# Reshaping a three-helix minibinder against Protein S100-A3

Protein S100-A3, a small member of the calcium-binding S100 family, presents a mixed surface to a binder. Greasy side chains and aromatic rings form much of the site, but acidic and basic residues are scattered among them, and the neighbouring loops expose polar backbone groups. A binder must therefore bury hydrophobic surface without stranding charges or leaving polar groups unpartnered. The structures and binding effects described here are all model predictions, and none is an experimental finding.

Target sequence: MTRPLEQAVAAIVCTFQEYAGRCGDKHKLCQAELKELLQKELPTWTPTEFRECDYNKFMSVLDTNKDCEVDFVEYVRSLACLCLYCHEYFKDCAPEPPCPQ

Starting binder sequence: SRRRRRRVRFIRRLIRIARRALRELERIGDEEHAAVIRRYLRILRRFLRLEELSRREESMLRWIFLFIMLMKEALEERRRAQQ

Structure prediction before any mutation:
């Protein structure tokens, strides 16, 4: 029996693997793959009207080793920031049940 | 409203974090990222005046938060590497 947290971990890993490797190194996300991942998998976090330069600047912050790609560790660090937003924003609010949306 | 007060408190804290990151970016001469933070600060200040955020503005807030927090982590990592 798989618990919800185990399902979330599997989803994180599987999503990375689905997008990484389409155009080269199967263990890293290039800028185009990361942009597609964010737009398709996290649409409420990626405003459609932000300019290409906003995505480029975002990529440059994530790419801590400056190889123009995002490895799995960098990807997970960005997800930790997403979790932090939800934790910080909701901790002063009446709880709303988390549900798959 | 309680929802607005919670959002205002959250955004004010985010502004404080962004201002600290901006000072460090200016100190090290990273004007490219400093310009982004200044632009995001103007957006956050506008959001403080709104009674509610639209769906698009909520997405912008989430993006801005993500950028600022990742920038903060990158700057902290840079300082540790220089120790």
């Amino acid at each position: 029996m798989t618990r919800p947290l185990e399902q979330a971990v599997a989803a994180i890993v599987c999503t990375f693997q689905e997008y990484a490797g389409r155009c080269g190194d199967k263990h890293k996300l290039c800028q185009a793959e990361l942009k597609e991942l964010l737009q398709k998998e996290l649409p409420t976090w990626t405003p459609t009207e932000f300019r290409e330069c906003d995505y480029n600047k975002f990529m440059s912050v994530l790419d801590t080793n400056k190889d123009c790609e995002v490895d799995f560790v960098e990807y997970v660090r960005s997800l930790a920031c997403l979790c932090l937003y939800c934790h910080e924003y909701f901790k002063d609010c009446a709880p709303e049940p988390p549900c798959p949306q | 409203s309680r929802r607005r007060r919670r959002r205002v408190r959250f955004i004010r804290r985010l502004i404080r974090i962004a201002r600290r990151a901006l000072r460090e970016l200016e100190r090290i001469g990273d004007e490219e990222h400093a310009a982004v933070i200044r632009r995001y600060l103007r957006i956050l200040r506008r959001f403080l005046r709104l009674e509610e955020l639209s769906r698009r503005e909520e997405s912008m807030l989430r993006w801005i938060f993500l950028f600022i927090m990742l920038m903060k982590e990158a700057l902290e990592e840079r300082r540790r590497a220089q120790q």

The starting binder was a bundle of three helices. In its modelled complex, helix 1 lay near target residues Tyr85, Glu88, Tyr89 and Asp92, and helix 2 lay near Asp54, Lys57 and Ser60. Helix 3 supplied most of the hydrophobic contact, with binder Leu66 and Leu70 against target Phe58, Ser78 and Cys81, and binder Trp63 against the loop containing Thr46, Pro47 and Phe50. Each mutant below was compared with the running best, which at first was this design.

## 1. Mutant F10Y/L66A

This mutant combined F10Y in helix 1 with L66A in helix 3. It ranked worse in the computed comparison, and the running best was unchanged. Binder Phe10 had touched target Tyr85, Glu88 and Tyr89; Tyr10 lost Tyr85. Leu66 had covered Phe58, Ser78, Cys81 and Leu82, whereas Ala66 kept only Phe58. Alanine is probably too small to fill that hydrophobic patch, though the pairing leaves each edit's share unknown.

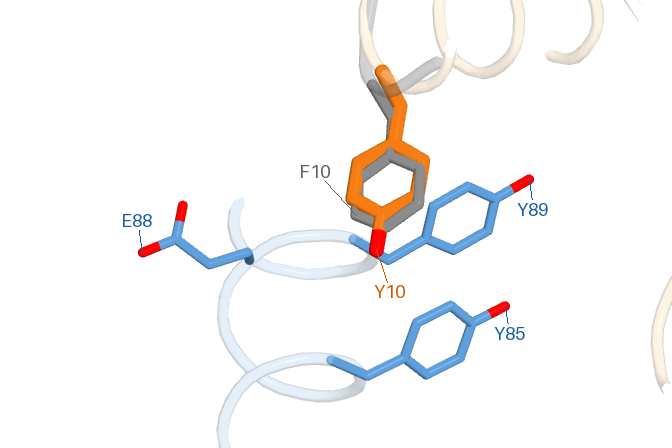
Close-up of F10Y, with the old side chain in gray, the new one in orange and target residues Tyr85, Glu88 and Tyr89 in blue. Each close-up shows one of several predicted models, with close polar atoms joined by dashes; the text counts only contacts that most of the models share.

## 2. Mutant E32R

The single edit E32R reversed a charge on helix 2. It was predicted to destabilize the complex and was not kept. Binder Glu32 had rested against target Lys57 and formed a salt bridge with it. The new arginine had no dependable modelled position, so its contacts cannot be read, but two positive charges facing each other would be expected to repel.

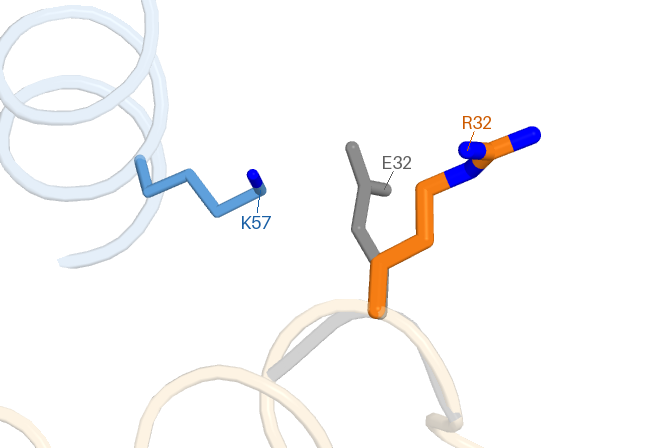
Close-up of E32R beside target residue Lys57.

## 3. Mutant R62F/L70I

Two helix 3 edits, R62F and L70I, were made together. Predicted affinity fell sharply, and the running best stood. Arg62 had hydrogen-bonded to the backbone of target Thr44 while lying against Trp45 and Tyr85; Leu70 had packed among Phe58, Leu62, Ser78 and Cys81. Neither replacement was placed reliably. Phenylalanine cannot make arginine's side-chain hydrogen bond, which may have contributed, but the effects of the two edits cannot be separated.

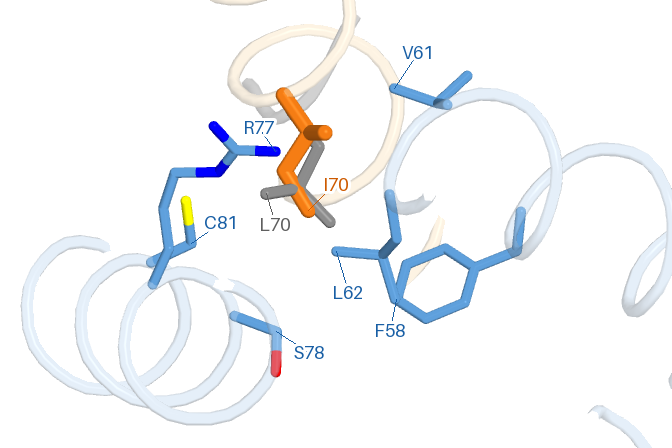
Close-up of L70I with target residues Phe58, Val61, Leu62, Arg77, Ser78 and Cys81.

## 4. Mutant R62D

R62D changed the same arginine alone, this time to an acid. Computed binding went down by a large margin, so the edit was dropped. The contacts at stake were again the hydrogen bond to the Thr44 backbone and the packing on target Trp45 and Tyr85. Asp62 had no trustworthy placement. Aspartate is much shorter than arginine and oppositely charged, so it probably could not stand in for it.

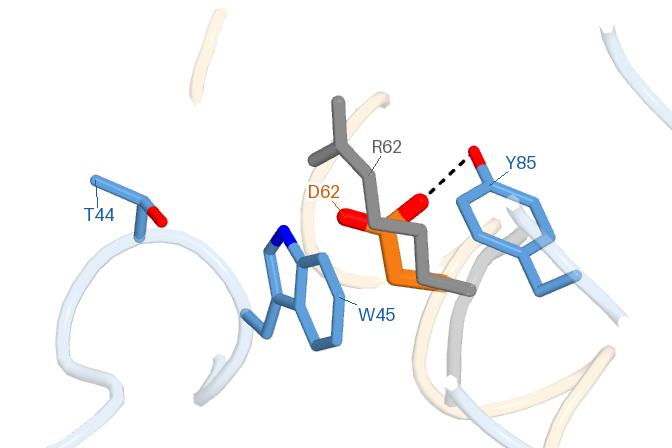
Close-up of R62D with target residues Thr44, Trp45 and Tyr85.

## 5. Mutant L61F/F67L

This mutant enlarged one helix 3 side chain, with L61F, and reduced another, with F67L. It ranked worse than the running best, which was retained. Binder Leu61 had made only marginal contact with target Tyr85, while Phe67 had packed against Lys57, Phe58 and Val61. Both new positions were uncertain in the model. Losing the aromatic ring at position 67 may have cost contact, but the double edit does not prove it.

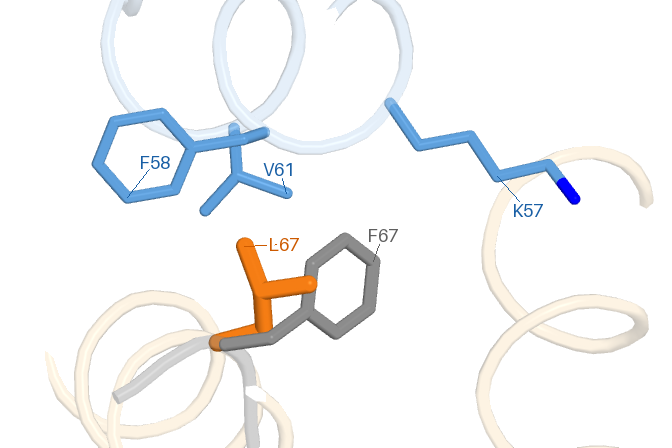
Close-up of F67L with target residues Lys57, Phe58 and Val61.

## 6. Mutant R39H/M60F

R39H on helix 2 was joined to M60F on helix 3. The combination was predicted to destabilize the complex, and neither edit was carried forward. Arg39 had formed a salt bridge with target Asp54, and Met60 had packed on Pro47 and Phe50. The model gave no clear view of either new side chain. Histidine is shorter than arginine and less reliably charged, so a weaker link to Asp54 is one plausible cause.

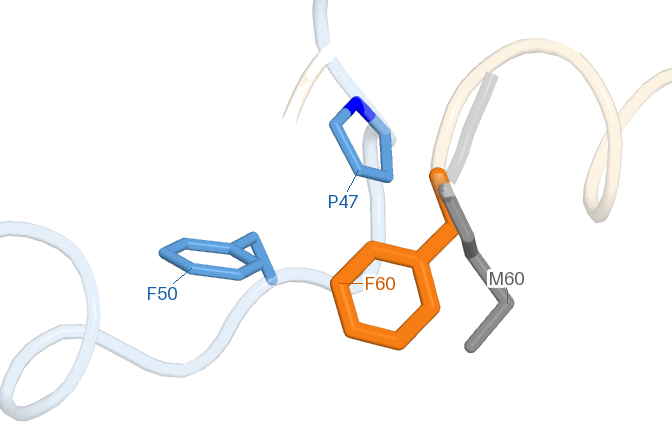
Close-up of M60F with target residues Pro47 and Phe50.

## 7. Mutant R56E

R56E replaced a basic residue with an acidic one on helix 3. It ranked better and became the running best. Arg56 had made only slight contact with target Glu49. Glu56 packed on Pro47, Thr48 and Glu49, and hydrogen-bonded to the Thr48 side chain and to the backbone of Thr48 and Glu49. Its charge also sat close to the like charge of Glu49; the new hydrogen bonds presumably outweighed that repulsion.

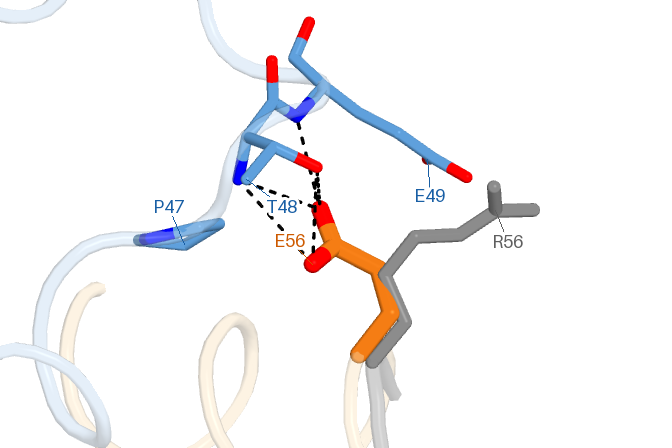
Close-up of R56E with target residues Pro47, Thr48 and Glu49.

## 8. Mutant L66M

L66M exchanged one hydrophobic side chain for another on helix 3, now in the design carrying Glu56. Predicted affinity was essentially unchanged, and the running best was kept. Met66 still covered target Phe58, Cys81 and Leu82 but gave up Ser78. Methionine is similar in size to leucine and also nonpolar, which probably explains the near-equal result.

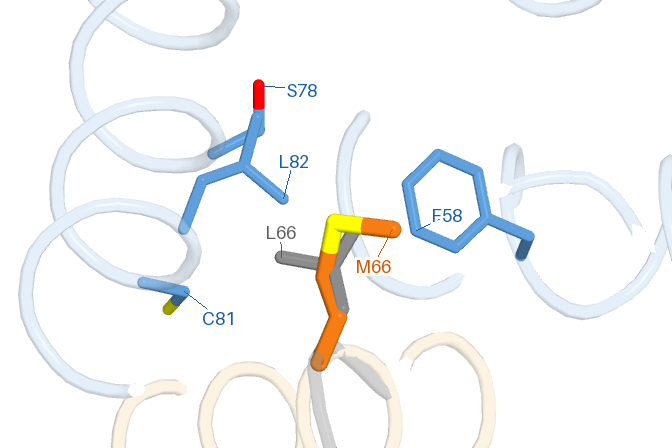
Close-up of L66M with target residues Phe58, Ser78, Cys81 and Leu82.

## 9. Mutant R6K/E56F

The edits here were R6K on helix 1 and E56F on helix 3. Together they were predicted to destabilize the complex strongly, and both were discarded. In the running best, Arg6 hydrogen-bonded to the backbone of target Tyr89 and touched Cys93, while Glu56 held its hydrogen bonds around Thr48 and Glu49. Neither replacement had a settled pose. Phenylalanine cannot form Glu56's side-chain hydrogen bonds, a likely part of the loss, although R6K may also have mattered.

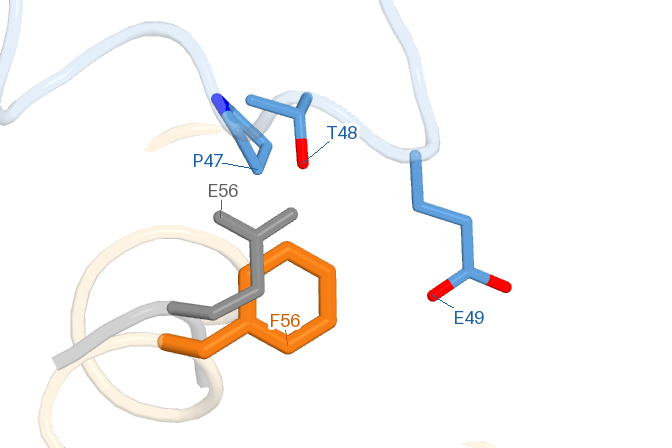
Close-up of E56F with target residues Pro47, Thr48 and Glu49.

## 10. Mutant S59A

S59A removed a hydroxyl group from helix 3. The mutant ranked worse, leaving the running best in place. Ser59 had hydrogen-bonded to the backbone of target Thr44 and packed on Pro47; Ala59 kept only the packing. Elsewhere, binder Arg7 lost Tyr89, Tyr40 lost Phe50, and Glu56 lost its hydrogen bond to the Glu49 backbone. The missing hydroxyl is the simplest explanation, since alanine has nothing with which to replace that bond.

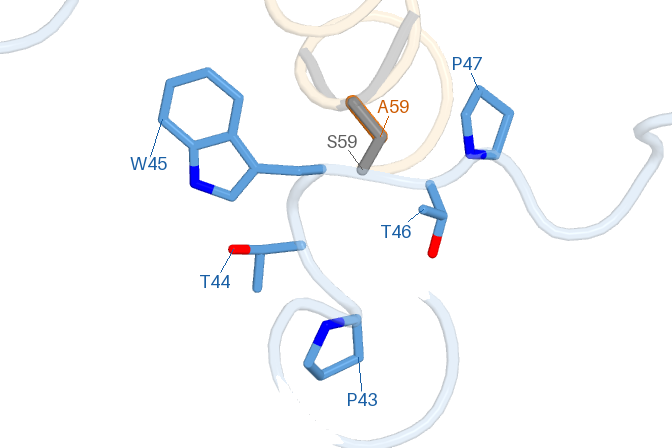
Close-up of S59A with target residues Pro43, Thr44, Trp45, Thr46 and Pro47.

## 11. Mutant R3A

R3A shortened a basic residue near the start of helix 1. Computed binding stayed about level, and the edit was not adopted. Position 3 had no lasting target contact before or after, which fits the neutral result. Small changes appeared elsewhere: binder Arg62 gained a hydrogen bond to the Thr44 side chain, and Trp63 lost its contact with target Leu38.

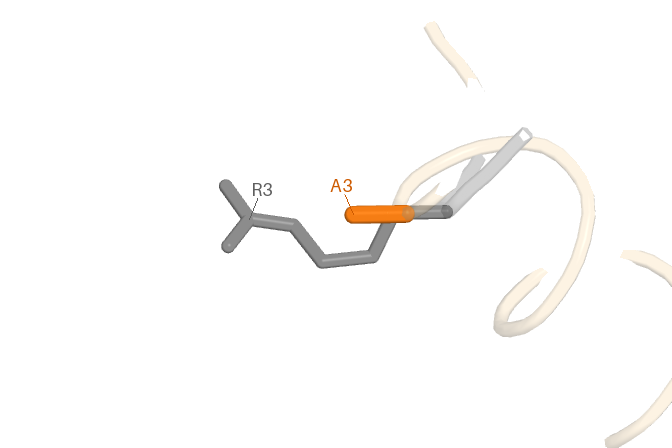
Close-up of R3A, with no target residue near enough to be drawn.

## 12. Mutant R7L/F10N

Two helix 1 edits, R7L and F10N, were combined. The mutant ranked about equal to the running best and did not displace it. Leu7 exchanged target Tyr89 for Phe90. Asn10 gave up Tyr85 and Glu88, but hydrogen-bonded to the Tyr89 backbone and packed on Tyr89 and Phe90. Binder Arg13 also traded its salt bridge with Glu88 for contacts with Tyr89. These gains and losses may roughly cancel.

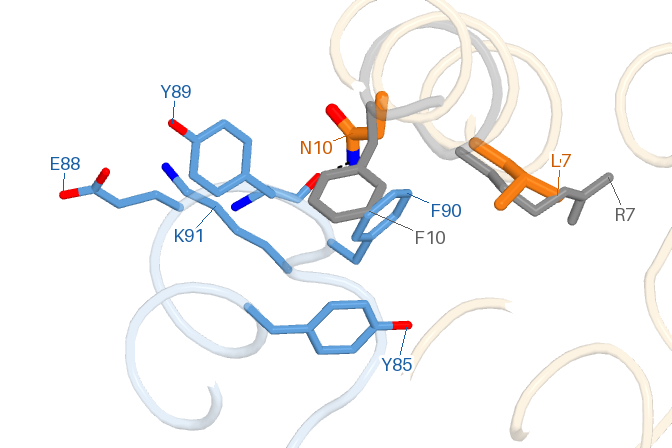
Close-up of F10N and R7L with target residues Tyr85, Glu88, Tyr89, Phe90 and Lys91.

## 13. Mutant F10L/I64S

F10L on helix 1 accompanied I64S on helix 3. This pair was predicted to stabilize the complex and became the running best. Leu10 kept target Tyr85 and Tyr89 while leaving Glu88; position 64 had no lasting target contact either way. Binder Glu58 gained a hydrogen bond to Tyr85, and Arg62 now bonded to the Thr44 side chain instead of its backbone. Against this, Glu32 lost its salt bridge with Lys57 and Tyr40 its contact with Phe50. The contacts do not clearly account for the gain, nor assign it to either edit.

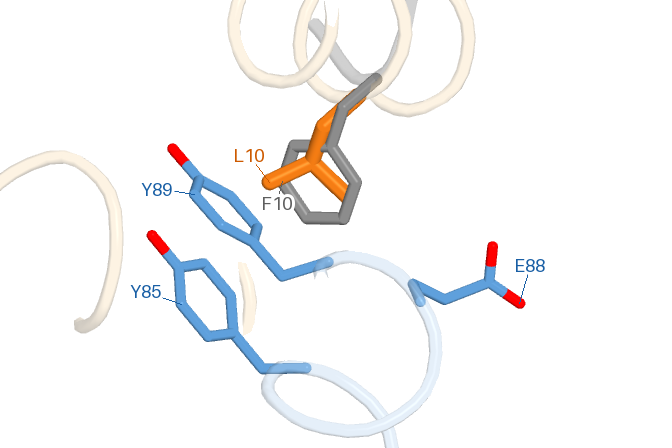
Close-up of F10L with target residues Tyr85, Glu88 and Tyr89.

## 14. Mutant E56M

E56M put a nonpolar side chain at position 56 without any companion edit. Predicted affinity fell steeply, and Glu56 was retained. Met56 still packed on target Pro47, but contact with Thr48 and the hydrogen bonds to Thr48 and Glu49 were gone. Methionine fills space without being able to replace those polar links, the probable source of the penalty.

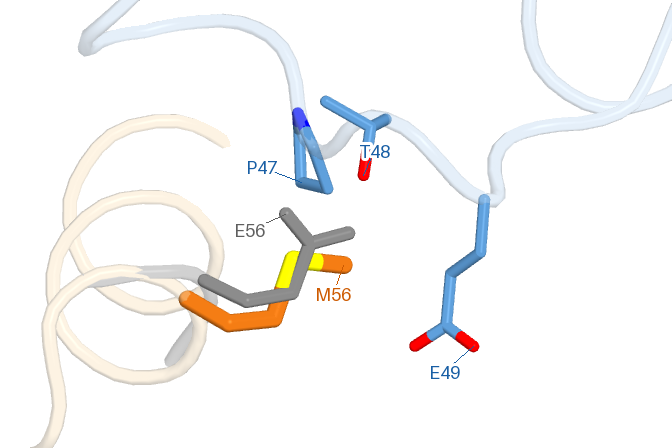
Close-up of E56M with target residues Pro47, Thr48 and Glu49.

## 15. Mutant R62K

R62K kept a positive charge at position 62. The computed ranking barely moved, and the running best remained as it was. Lys62 preserved the hydrogen bond to the target Thr44 side chain and the packing on Trp45 and Tyr85, losing only the packing on Thr44. Binder Trp63 gained contact with Thr46. Lysine shares arginine's length and charge closely enough to make this tolerance unsurprising.

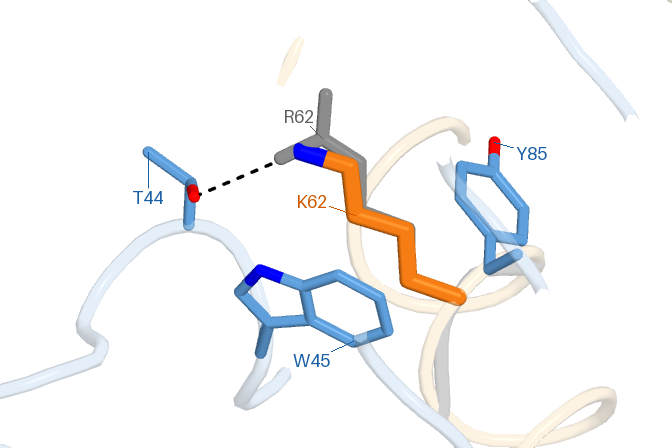
Close-up of R62K with target residues Thr44, Trp45 and Tyr85.

## 16. Mutant S59A/L66M

S59A and L66M, each tried earlier in a different background, were now combined. The mutant ranked better and became the running best. Ala59 again lost the hydrogen bond to the target Thr44 backbone but stayed on Pro47, while Met66 held all of Leu66's contacts. Binder Arg62 gained a hydrogen bond to the Thr44 backbone, perhaps compensating for the lost serine, and Trp63 reached Thr46. Whether the gain arose from one edit, the pair or the altered background is unresolved.

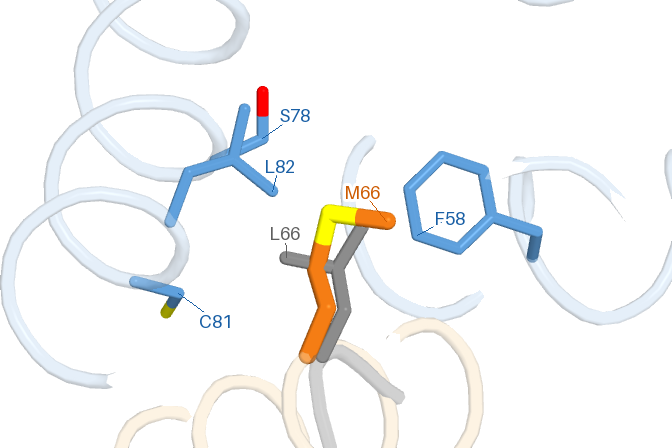
Close-up of L66M with target residues Phe58, Ser78, Cys81 and Leu82.

## 17. Mutant M66W/L70S

M66W enlarged one helix 3 side chain, while L70S made another small and polar. The complex was predicted to be strongly destabilized, and neither edit was kept. Trp66 lost target Cys81 but reached Leu38, Leu42 and Trp45, and hydrogen-bonded to the Ser78 backbone. Ser70 retained only faint contact where Leu70 had packed on Phe58, Leu62, Arg77, Ser78 and Cys81. Serine's poor fit to a hydrophobic patch may have outweighed tryptophan's new contacts, but the pair cannot be untangled.

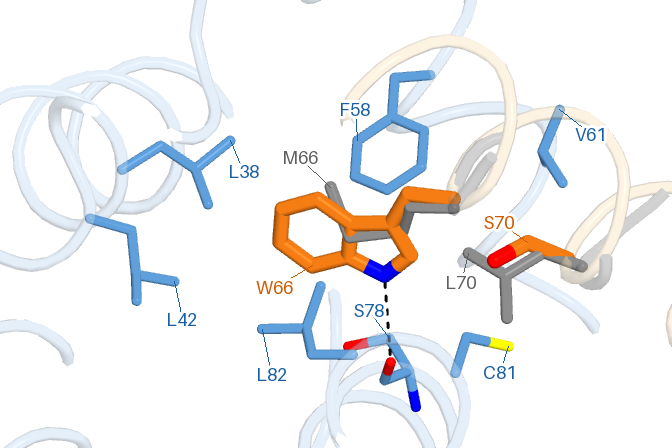
Close-up of M66W and L70S with target residues Leu38, Leu42, Phe58, Val61, Ser78, Cys81 and Leu82.

## 18. Mutant R2L/R62Q

R2L on helix 1 was paired with R62Q on helix 3. Computed binding went down, so the running best stayed in place. Position 2 had no lasting target contact in either form. Gln62 still packed on target Trp45 and Tyr85, but lost the contact and both hydrogen bonds that Arg62 made with Thr44. Glutamine is shorter and uncharged, which probably limited its ability to replace arginine.

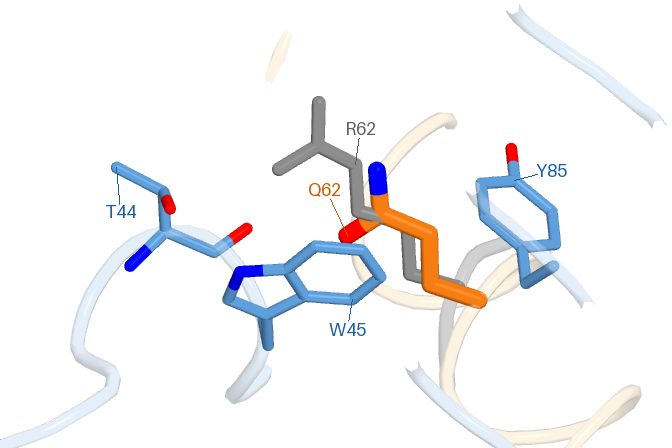
Close-up of R62Q with target residues Thr44, Trp45 and Tyr85.

## The final design and what the target wants

The best design overall was the S59A/L66M mutant, which also carried R56E, F10L and I64S. It ranked far better than the starting binder, and its interface was modelled with confidence.

Final binder sequence: SRRRRRRVRLIRRLIRIARRALRELERIGDEEHAAVIRRYLRILRRFLRLEELSREEEAMLRWSFMFIMLMKEALEERRRAQQ

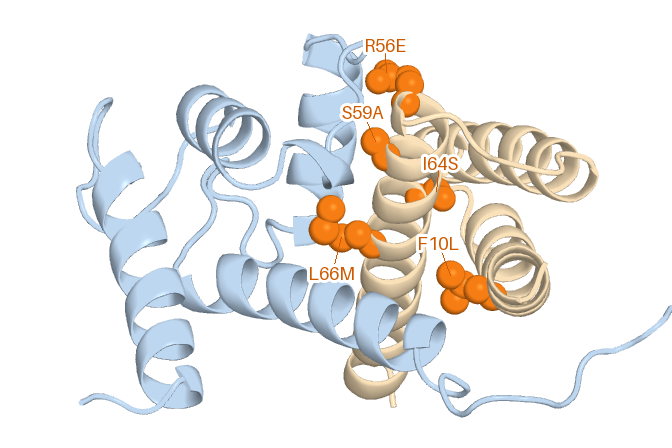
The whole final complex, with the target in pale blue, the binder in pale orange and the side chains that differ from the start shown as orange spheres.

The predictions favor a binder whose third helix carries the interface. Position 56 needs a side chain that can hydrogen-bond to target Thr48 and the nearby backbone: glutamate improved on arginine, and methionine alone was strongly unfavorable. Position 62 needs a long, basic side chain beside Thr44, Trp45 and Tyr85. Arginine and lysine ranked alike, aspartate was far worse, and glutamine was worse in a double mutant.

Facing Phe58, Ser78, Cys81 and Leu82, position 66 suits a medium-sized, flexible hydrophobic residue, either leucine or methionine. Alanine and tryptophan appeared only in losing pairs, so the case against them is weaker. Leucine at position 70 and phenylalanine at position 67 are likewise best kept, with the same caution. Position 59 depends on context: alanine ranked worse alone but formed part of a later gain.

On helix 2, glutamate at position 32 suits Lys57 better than arginine does, even though their salt bridge was absent from the final model. Arginine at position 39 still pairs with Asp54. On helix 1, leucine at position 10 belongs to the best design, but its own contribution was never isolated. The main things to avoid are like charge against Lys57, an acid at position 62 and a purely greasy side chain at position 56.